User: The target is the Hint domain-containing protein from Caldisericum exile.

Target sequence: MIDLKDKITFGEPVLDRFFNGYSPHEYLLVRFANKVGFITVSDLFSVVTKTSVPKATERMLSKAEDIWIKDIQDEMFVYSMNGFSKVVKIVRRRIYEPIYKIETEHHETIISKSHRFVKLINEEEVLTKAFELKEGDKVYTYSPNNPKIETVLKVQEIKPDFLHVYGVLTEDFGAFVNGIFGKSY

Starting minibinder: ESLSDIFDSDDFEGIFVSAYDGDGELKTVYIDEEEYKKVKEELKKADSFKEIKEVLEEAREKLIEKFLQ

Structure prediction before any mutation:
Amino acid sequence: MIDLKDKITFGEPVLDRFFNGYSPHEYLLVRFANKVGFITVSDLFSVVTKTSVPKATERMLSKAEDIWIKDIQDEMFVYSMNGFSKVVKIVRRRIYEPIYKIETEHHETIISKSHRFVKLINEEEVLTKAFELKEGDKVYTYSPNNPKIETVLKVQEIKPDFLHVYGVLTEDFGAFVNGIFGKSY
Amino acid sequence: ESLSDIFDSDDFEGIFVSAYDGDGELKTVYIDEEEYKKVKEELKKADSFKEIKEVLEEAREKLIEKFLQ
């Protein structure tokens, strides 16, 4: 698997203005409080911000800011390419770029224009922005029976029915979201 | 570990949601045992994530409705 960390600096002293994320309605498979289950990314954000990480505050950024980031101290994991990956931050940001829907043979996801996925070109893994994916491109997916590689069938800009996008910073910088593998934030 | 293995595990709850209770407190809501068995069986039968999502959306709406009663 390509090292997702080398392509992105999530600036600890300065937030990356290119943070991009998923619609609030996308599903993650999580392990939290010794339970495993699916949760929408917005529900996960709500659970985490209200249950208080012991040392984190809901006010890393002002409530009037475009971005809200919360550090996660609890044992929380999201399913990724090599199994569950530990969550270290969760982010909510007001939409600032177009929203795209990506459809594969058996999956679909809704994310911001510049959010990155792992695309396969002849056995080589390449980070690719959502709007640059095309019909015929290959991506990793996670289905009930087997992890697989699926073909992108459609990429289209859509009008969102939401105001914010969400991201989850995992230790491996990846996640399956609605069963499609990409950057976790 | 496959999704089928995860679905068969004893700690699989199917779906989590957040909802406000009658006192205005935000709570994590888990499915009850009857709904858990139903959701688990439907997820095992799914051949695609589109089918998984349909099961999850229905279960989520049900949990929120039940919690708000």

Model: All structures and outcomes here are computed predictions, not measurements.

User: Binder Leu3 rests against target Tyr142, Ser143 and Pro144, and binder Phe16 against a target patch including Val30, Val36 and Ile39. Does L3V+F16N improve, impair or maintain binding?

Model: It likely impairs binding. The mutant has no reliable placement on the target. Polar asparagine probably suits that greasy patch poorly, though either edit could be responsible.

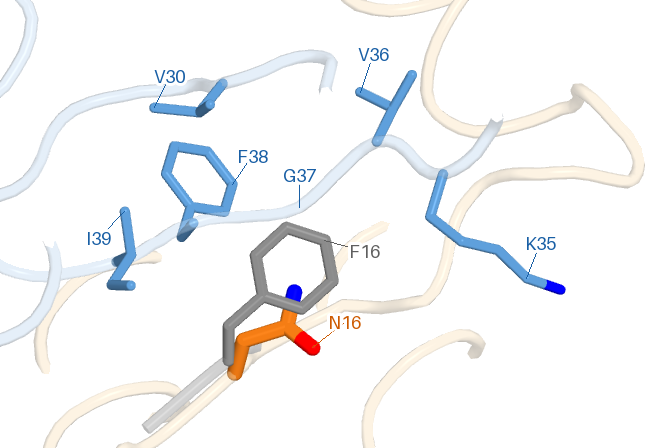
F16N near target Val30, Val36 and Ile39, with the old side chain gray, the new one orange and target residues blue. Here and below, any dashes link polar atoms that lie close in one sampled model; some don't hold up in repeat predictions, and the text doesn't count them.

User: Binder Gly14 shares a backbone hydrogen bond with target Phe38, and binder Asp47 grazes target Asn145. Would you keep G14R+D47K or drop it?

Model: Drop it; predicted binding suffers. Its contacts are uncertain. Arginine may crowd the backbone pairing, but its effect isn't isolated.

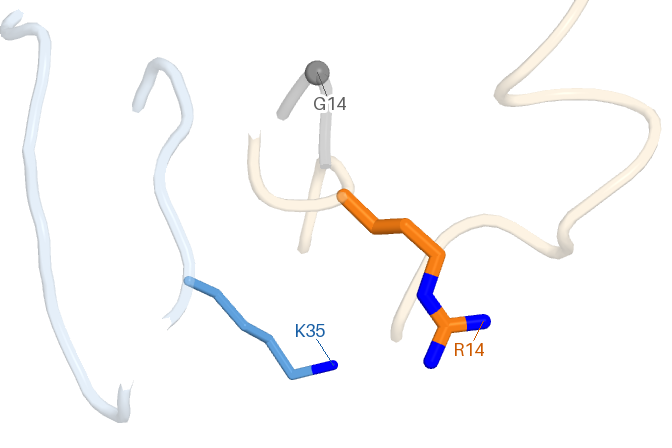
G14R near target Lys35, with the mutant laid onto the earlier design's pose.

User: Binder Thr28, on a strand, touches target Val47. Would T28W tighten or loosen the grip?

Model: Neither, likely. Tryptophan reaches target Phe32, Ile39 and Leu44 as well, while binder Phe16 loses target Val30, perhaps offsetting the gain.

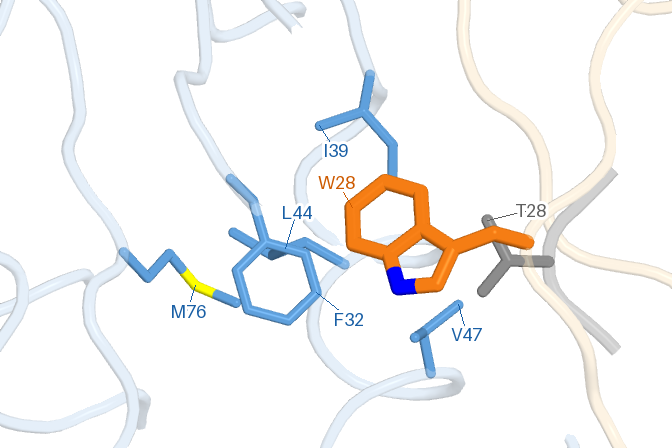
T28W among target Phe32, Ile39, Leu44 and Val47.

User: G14A+F49I changes that glycine and binder Phe49, which nestles among target Tyr27, Phe38, His107, Asn178 and Gly179. What is your estimate?

Model: It likely impairs binding severely. No dependable complex emerges. A crowded backbone, a missing aromatic ring or both could explain it.

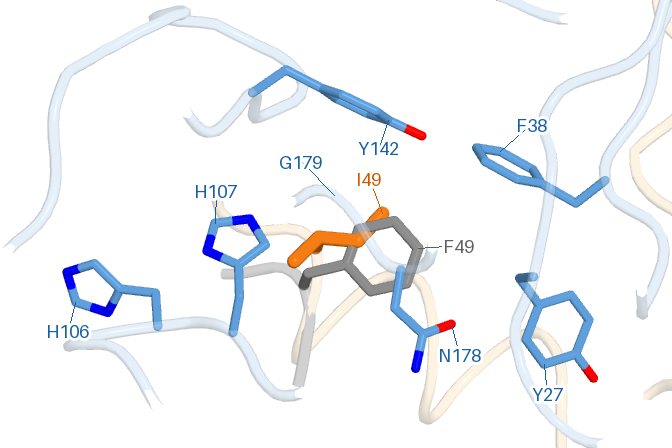
F49I near target Tyr27, Phe38, His107 and Asn178.

User: Binder Val17, in a loop, brushes target Asp43. Keep V17T or drop it?

Model: Either way; predicted binding hardly shifts, so valine stays. Threonine hydrogen-bonds to target Asp43 and binder Tyr20 to target Ser52, but binder Ser4 loses a bond to target Pro144. These may balance out.

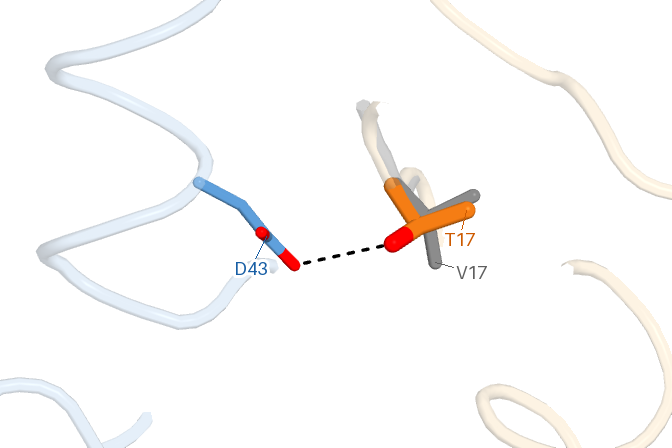
V17T beside target Asp43.

User: Binder Ile15 only skims target Tyr27 and Phe38. Would I15R tighten or loosen the grip?

Model: Loosen it greatly, by prediction. The binder finds no clear seat. A long, charged side chain may disturb the loop that pairs with the target's backbone.

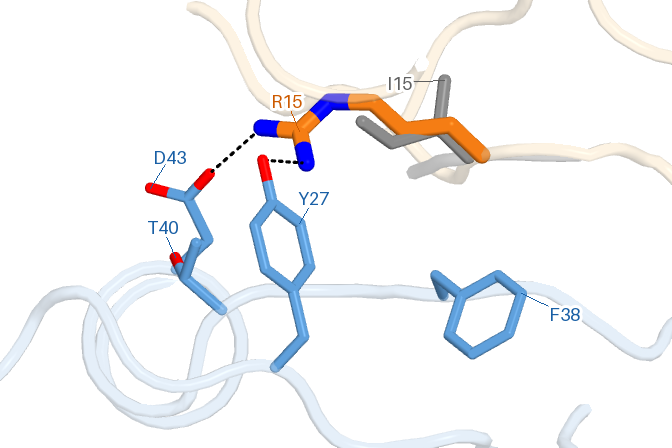
I15R near target Tyr27, Phe38, Thr40 and Asp43.

User: Binder Glu57, in the third helix, leans on and hydrogen-bonds to target Tyr27. Estimate whether E57D improves, impairs or maintains binding.

Model: It likely improves binding, making this the best design so far. Asp57 bonds to target Tyr27 through both side chain and backbone, and binder Leu56's backbone joins in. The shorter side chain may let the helix settle closer.

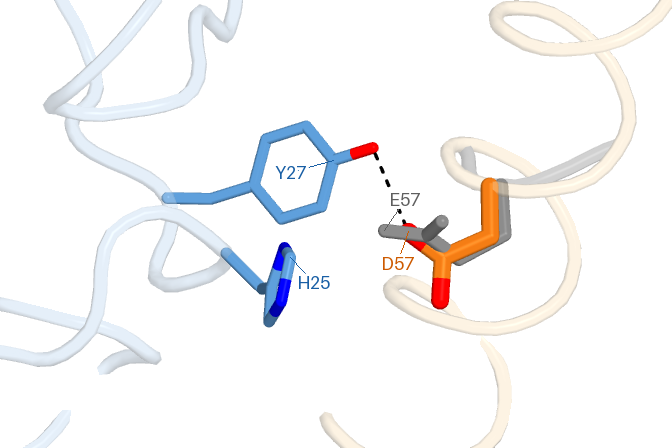
E57D beside target His25 and Tyr27.

User: Binder Asp11 forms a salt bridge with target Arg31 and pairs backbones with target Val36. Would you keep D11Y?

Model: Either way; modelled binding is about level, so aspartate stays. Tyrosine retains the pairing and lies against target Val36, possibly compensating for the lost bridge.

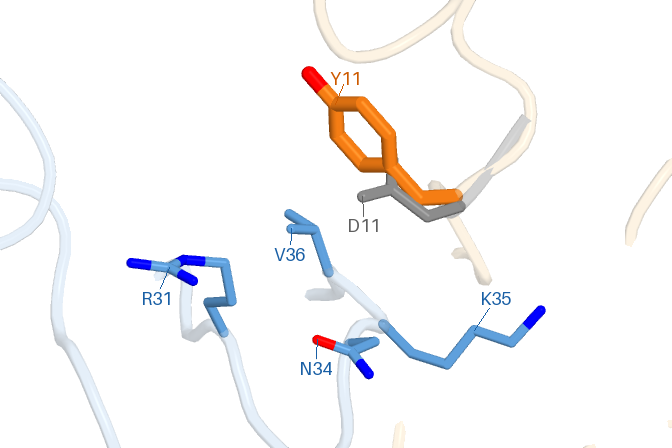
D11Y near target Arg31 and Val36.

User: Binder Glu1's backbone bonds to target Tyr79, while binder Tyr30 has no lasting target contact. Would E1Q+Y30E tighten or loosen the grip?

Model: It is predicted to tighten it, so both edits join E57D. Gln1 keeps the bond and Glu30 stays unengaged. Binder Leu43 now meets target Phe38, and binder Lys53 target Asn178. The benefit may be indirect, and neither edit can be credited alone.

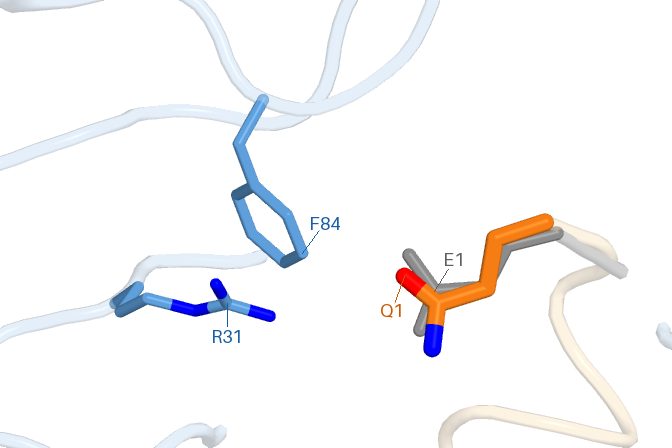
E1Q near target Arg31 and Phe84.

User: Binder Asp11 pairs with target Val36, and binder Phe12 covers target Val36, Gly37 and Phe38. How does D11E+F12M affect binding?

Model: It likely impairs it badly. Met12 keeps those neighbors and adds target Leu29, but Glu11 touches Val36 without the backbone bond. Binder Gln1, Glu13 and Leu43 also lose interactions. The loop may shift, through either edit.

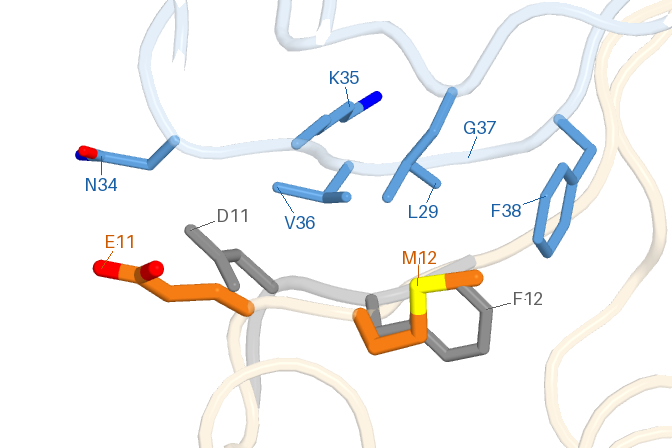
D11E+F12M near target Leu29, Val36 and Phe38.

User: Binder Asp47 now lightly contacts target Pro144. Keep D47A or drop it?

Model: Either way; expected binding is similar, and aspartate stays. Alanine just grazes target Asn145 and Asn146, suggesting this side chain contributes little.

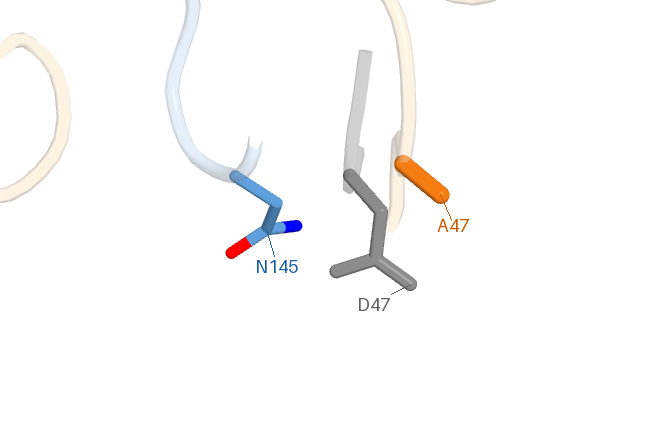
D47A beside target Asn145.

User: Binder Glu13 forms a salt bridge with target Lys35 and pairs backbones with target Val36. Would E13F tighten or loosen the grip?

Model: Loosen it, the prediction says. Phenylalanine keeps the pairing and still lies along Lys35, so the lost charge attraction is the probable cause.

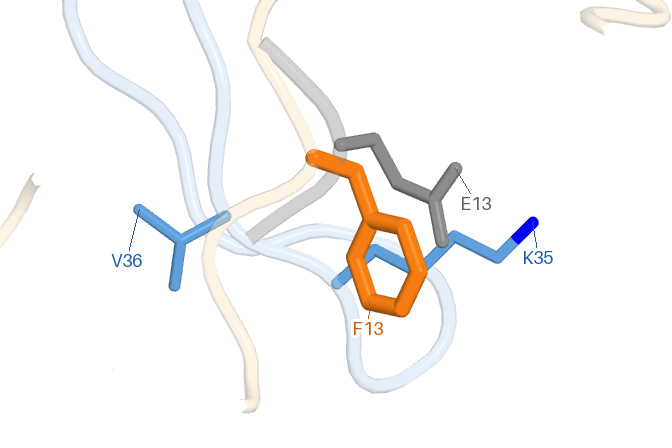
E13F beside target Lys35 and Val36.

User: Binder Ala46 brushes target Pro144, and binder Phe49 sits among target Phe38, His107, Tyr142, Asn178 and Gly179. Estimate the effect of A46E+F49Q.

Model: It likely impairs binding greatly. Glu46 bonds to target Ser143 and rests on Pro144, but Gln49 holds nothing consistently, and binder Ser48 and Lys50 release target His106. Losing the aromatic anchor is a plausible cause, though not isolated.

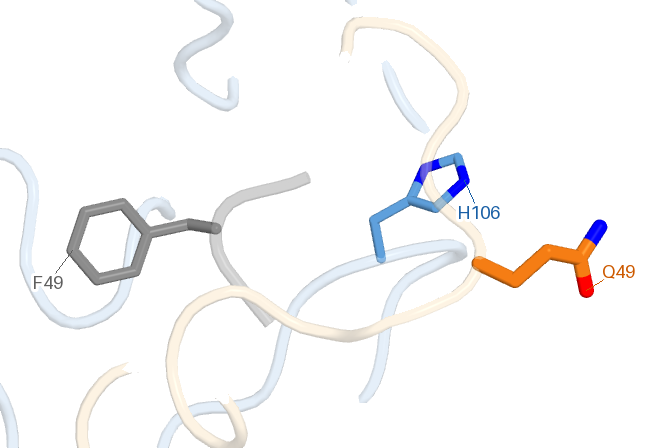
F49Q near target His106, with the old binder laid onto the new pose.

User: Binder Lys53 lies against target Tyr27 and Asn178. Would you keep K53R?

Model: Either way; computed binding barely moves, so lysine stays. On the target, arginine keeps Tyr27, bonds to His25's backbone and forms a salt bridge with Glu26, but loses Asn178. Competition from water may limit these polar gains.

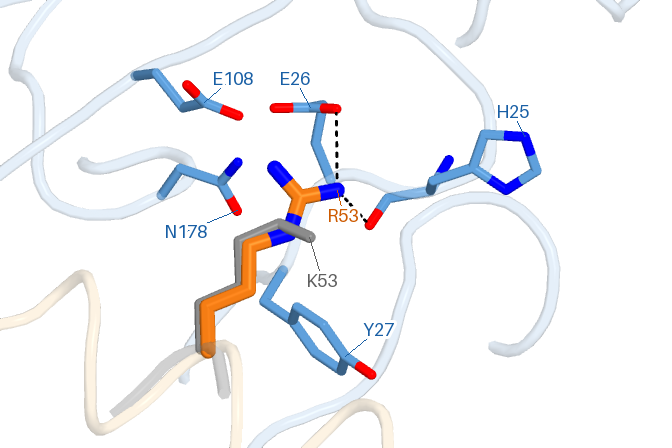
K53R near target His25, Glu26, Tyr27 and Asn178.

User: Binder Asp11 pairs with target Val36, and binder Leu56 presses on target Tyr27 and Phe38. Would D11E+L56P tighten or loosen the grip?

Model: Loosen it sharply, as modelled. No trustworthy arrangement appears. Proline may break the third helix, though D11E also features in an earlier poor mutant.

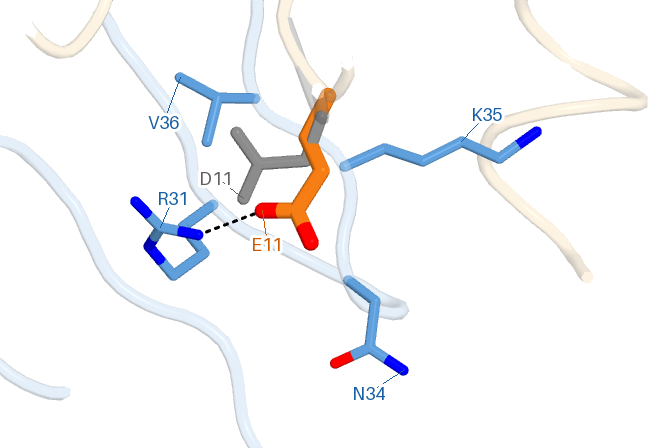
D11E near target Arg31, Lys35 and Val36.

User: L56D alone replaces that leucine against target Tyr27 and Phe38. Does it improve, impair or maintain binding?

Model: It likely impairs binding severely. The binder's position becomes uncertain, probably because burying a charge against aromatic rings is costly.

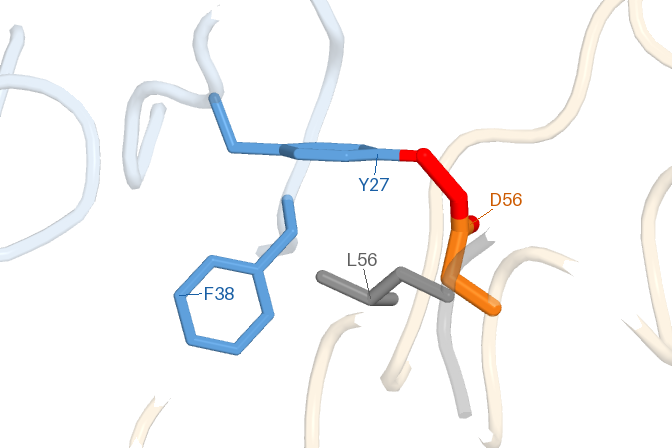
L56D beside target Tyr27 and Phe38.

User: Binder Tyr36, in the second helix, makes no persistent target contact. Keep Y36K or drop it?

Model: Keep it; predicted binding improves, making this the best design so far. Lysine doesn't engage the target either, so contacts don't explain the gain.

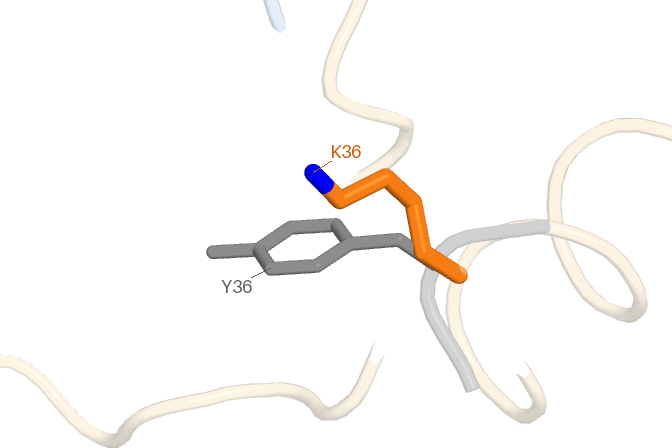
Y36K, with no target residue close enough to draw.

User: Which design is best overall, and what does this target want?

Model: The best carries E1Q+Y30E+Y36K+E57D. It is predicted to bind far better than the start, with a confidently modelled interface.

Final sequence: QSLSDIFDSDDFEGIFVSAYDGDGELKTVEIDEEEKKKVKEELKKADSFKEIKEVLDEAREKLIEKFLQ

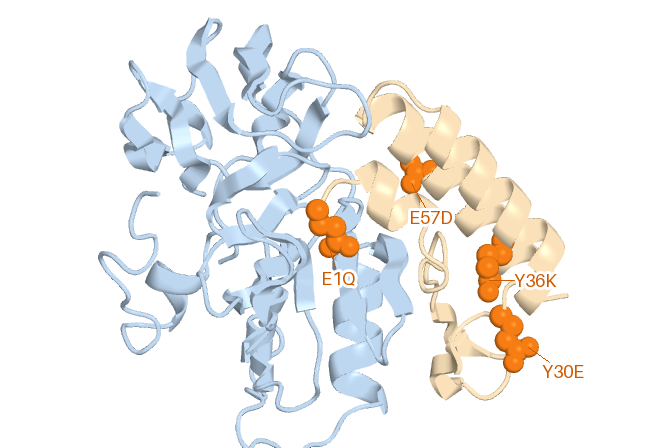
The final complex, with the target pale blue, the binder pale orange and side chains that differ from the start as orange spheres.

The predictions favor a binder loop, Asp11 to Phe16, that pairs backbones with target Val36 and Phe38. Within it, they support acidic Glu13 facing target Lys35 and nonpolar Ile15 over arginine. Binder Phe12, Gly14 and Phe16 look worth preserving, as does Leu3 against target Pro144, though that evidence comes from paired edits.

In the binder's third helix, they favor hydrophobic Leu56 against target Tyr27 and Phe38, short Asp57 bonding to Tyr27, and probably aromatic Phe49 beside target His107.

They argue against putting charge into these nonpolar contacts and, less certainly, against proline in that helix. Extra contacts at binder positions 17, 28 and 53 bring no clear predicted benefit, whereas an edit away from the interface, like Y36K, can help.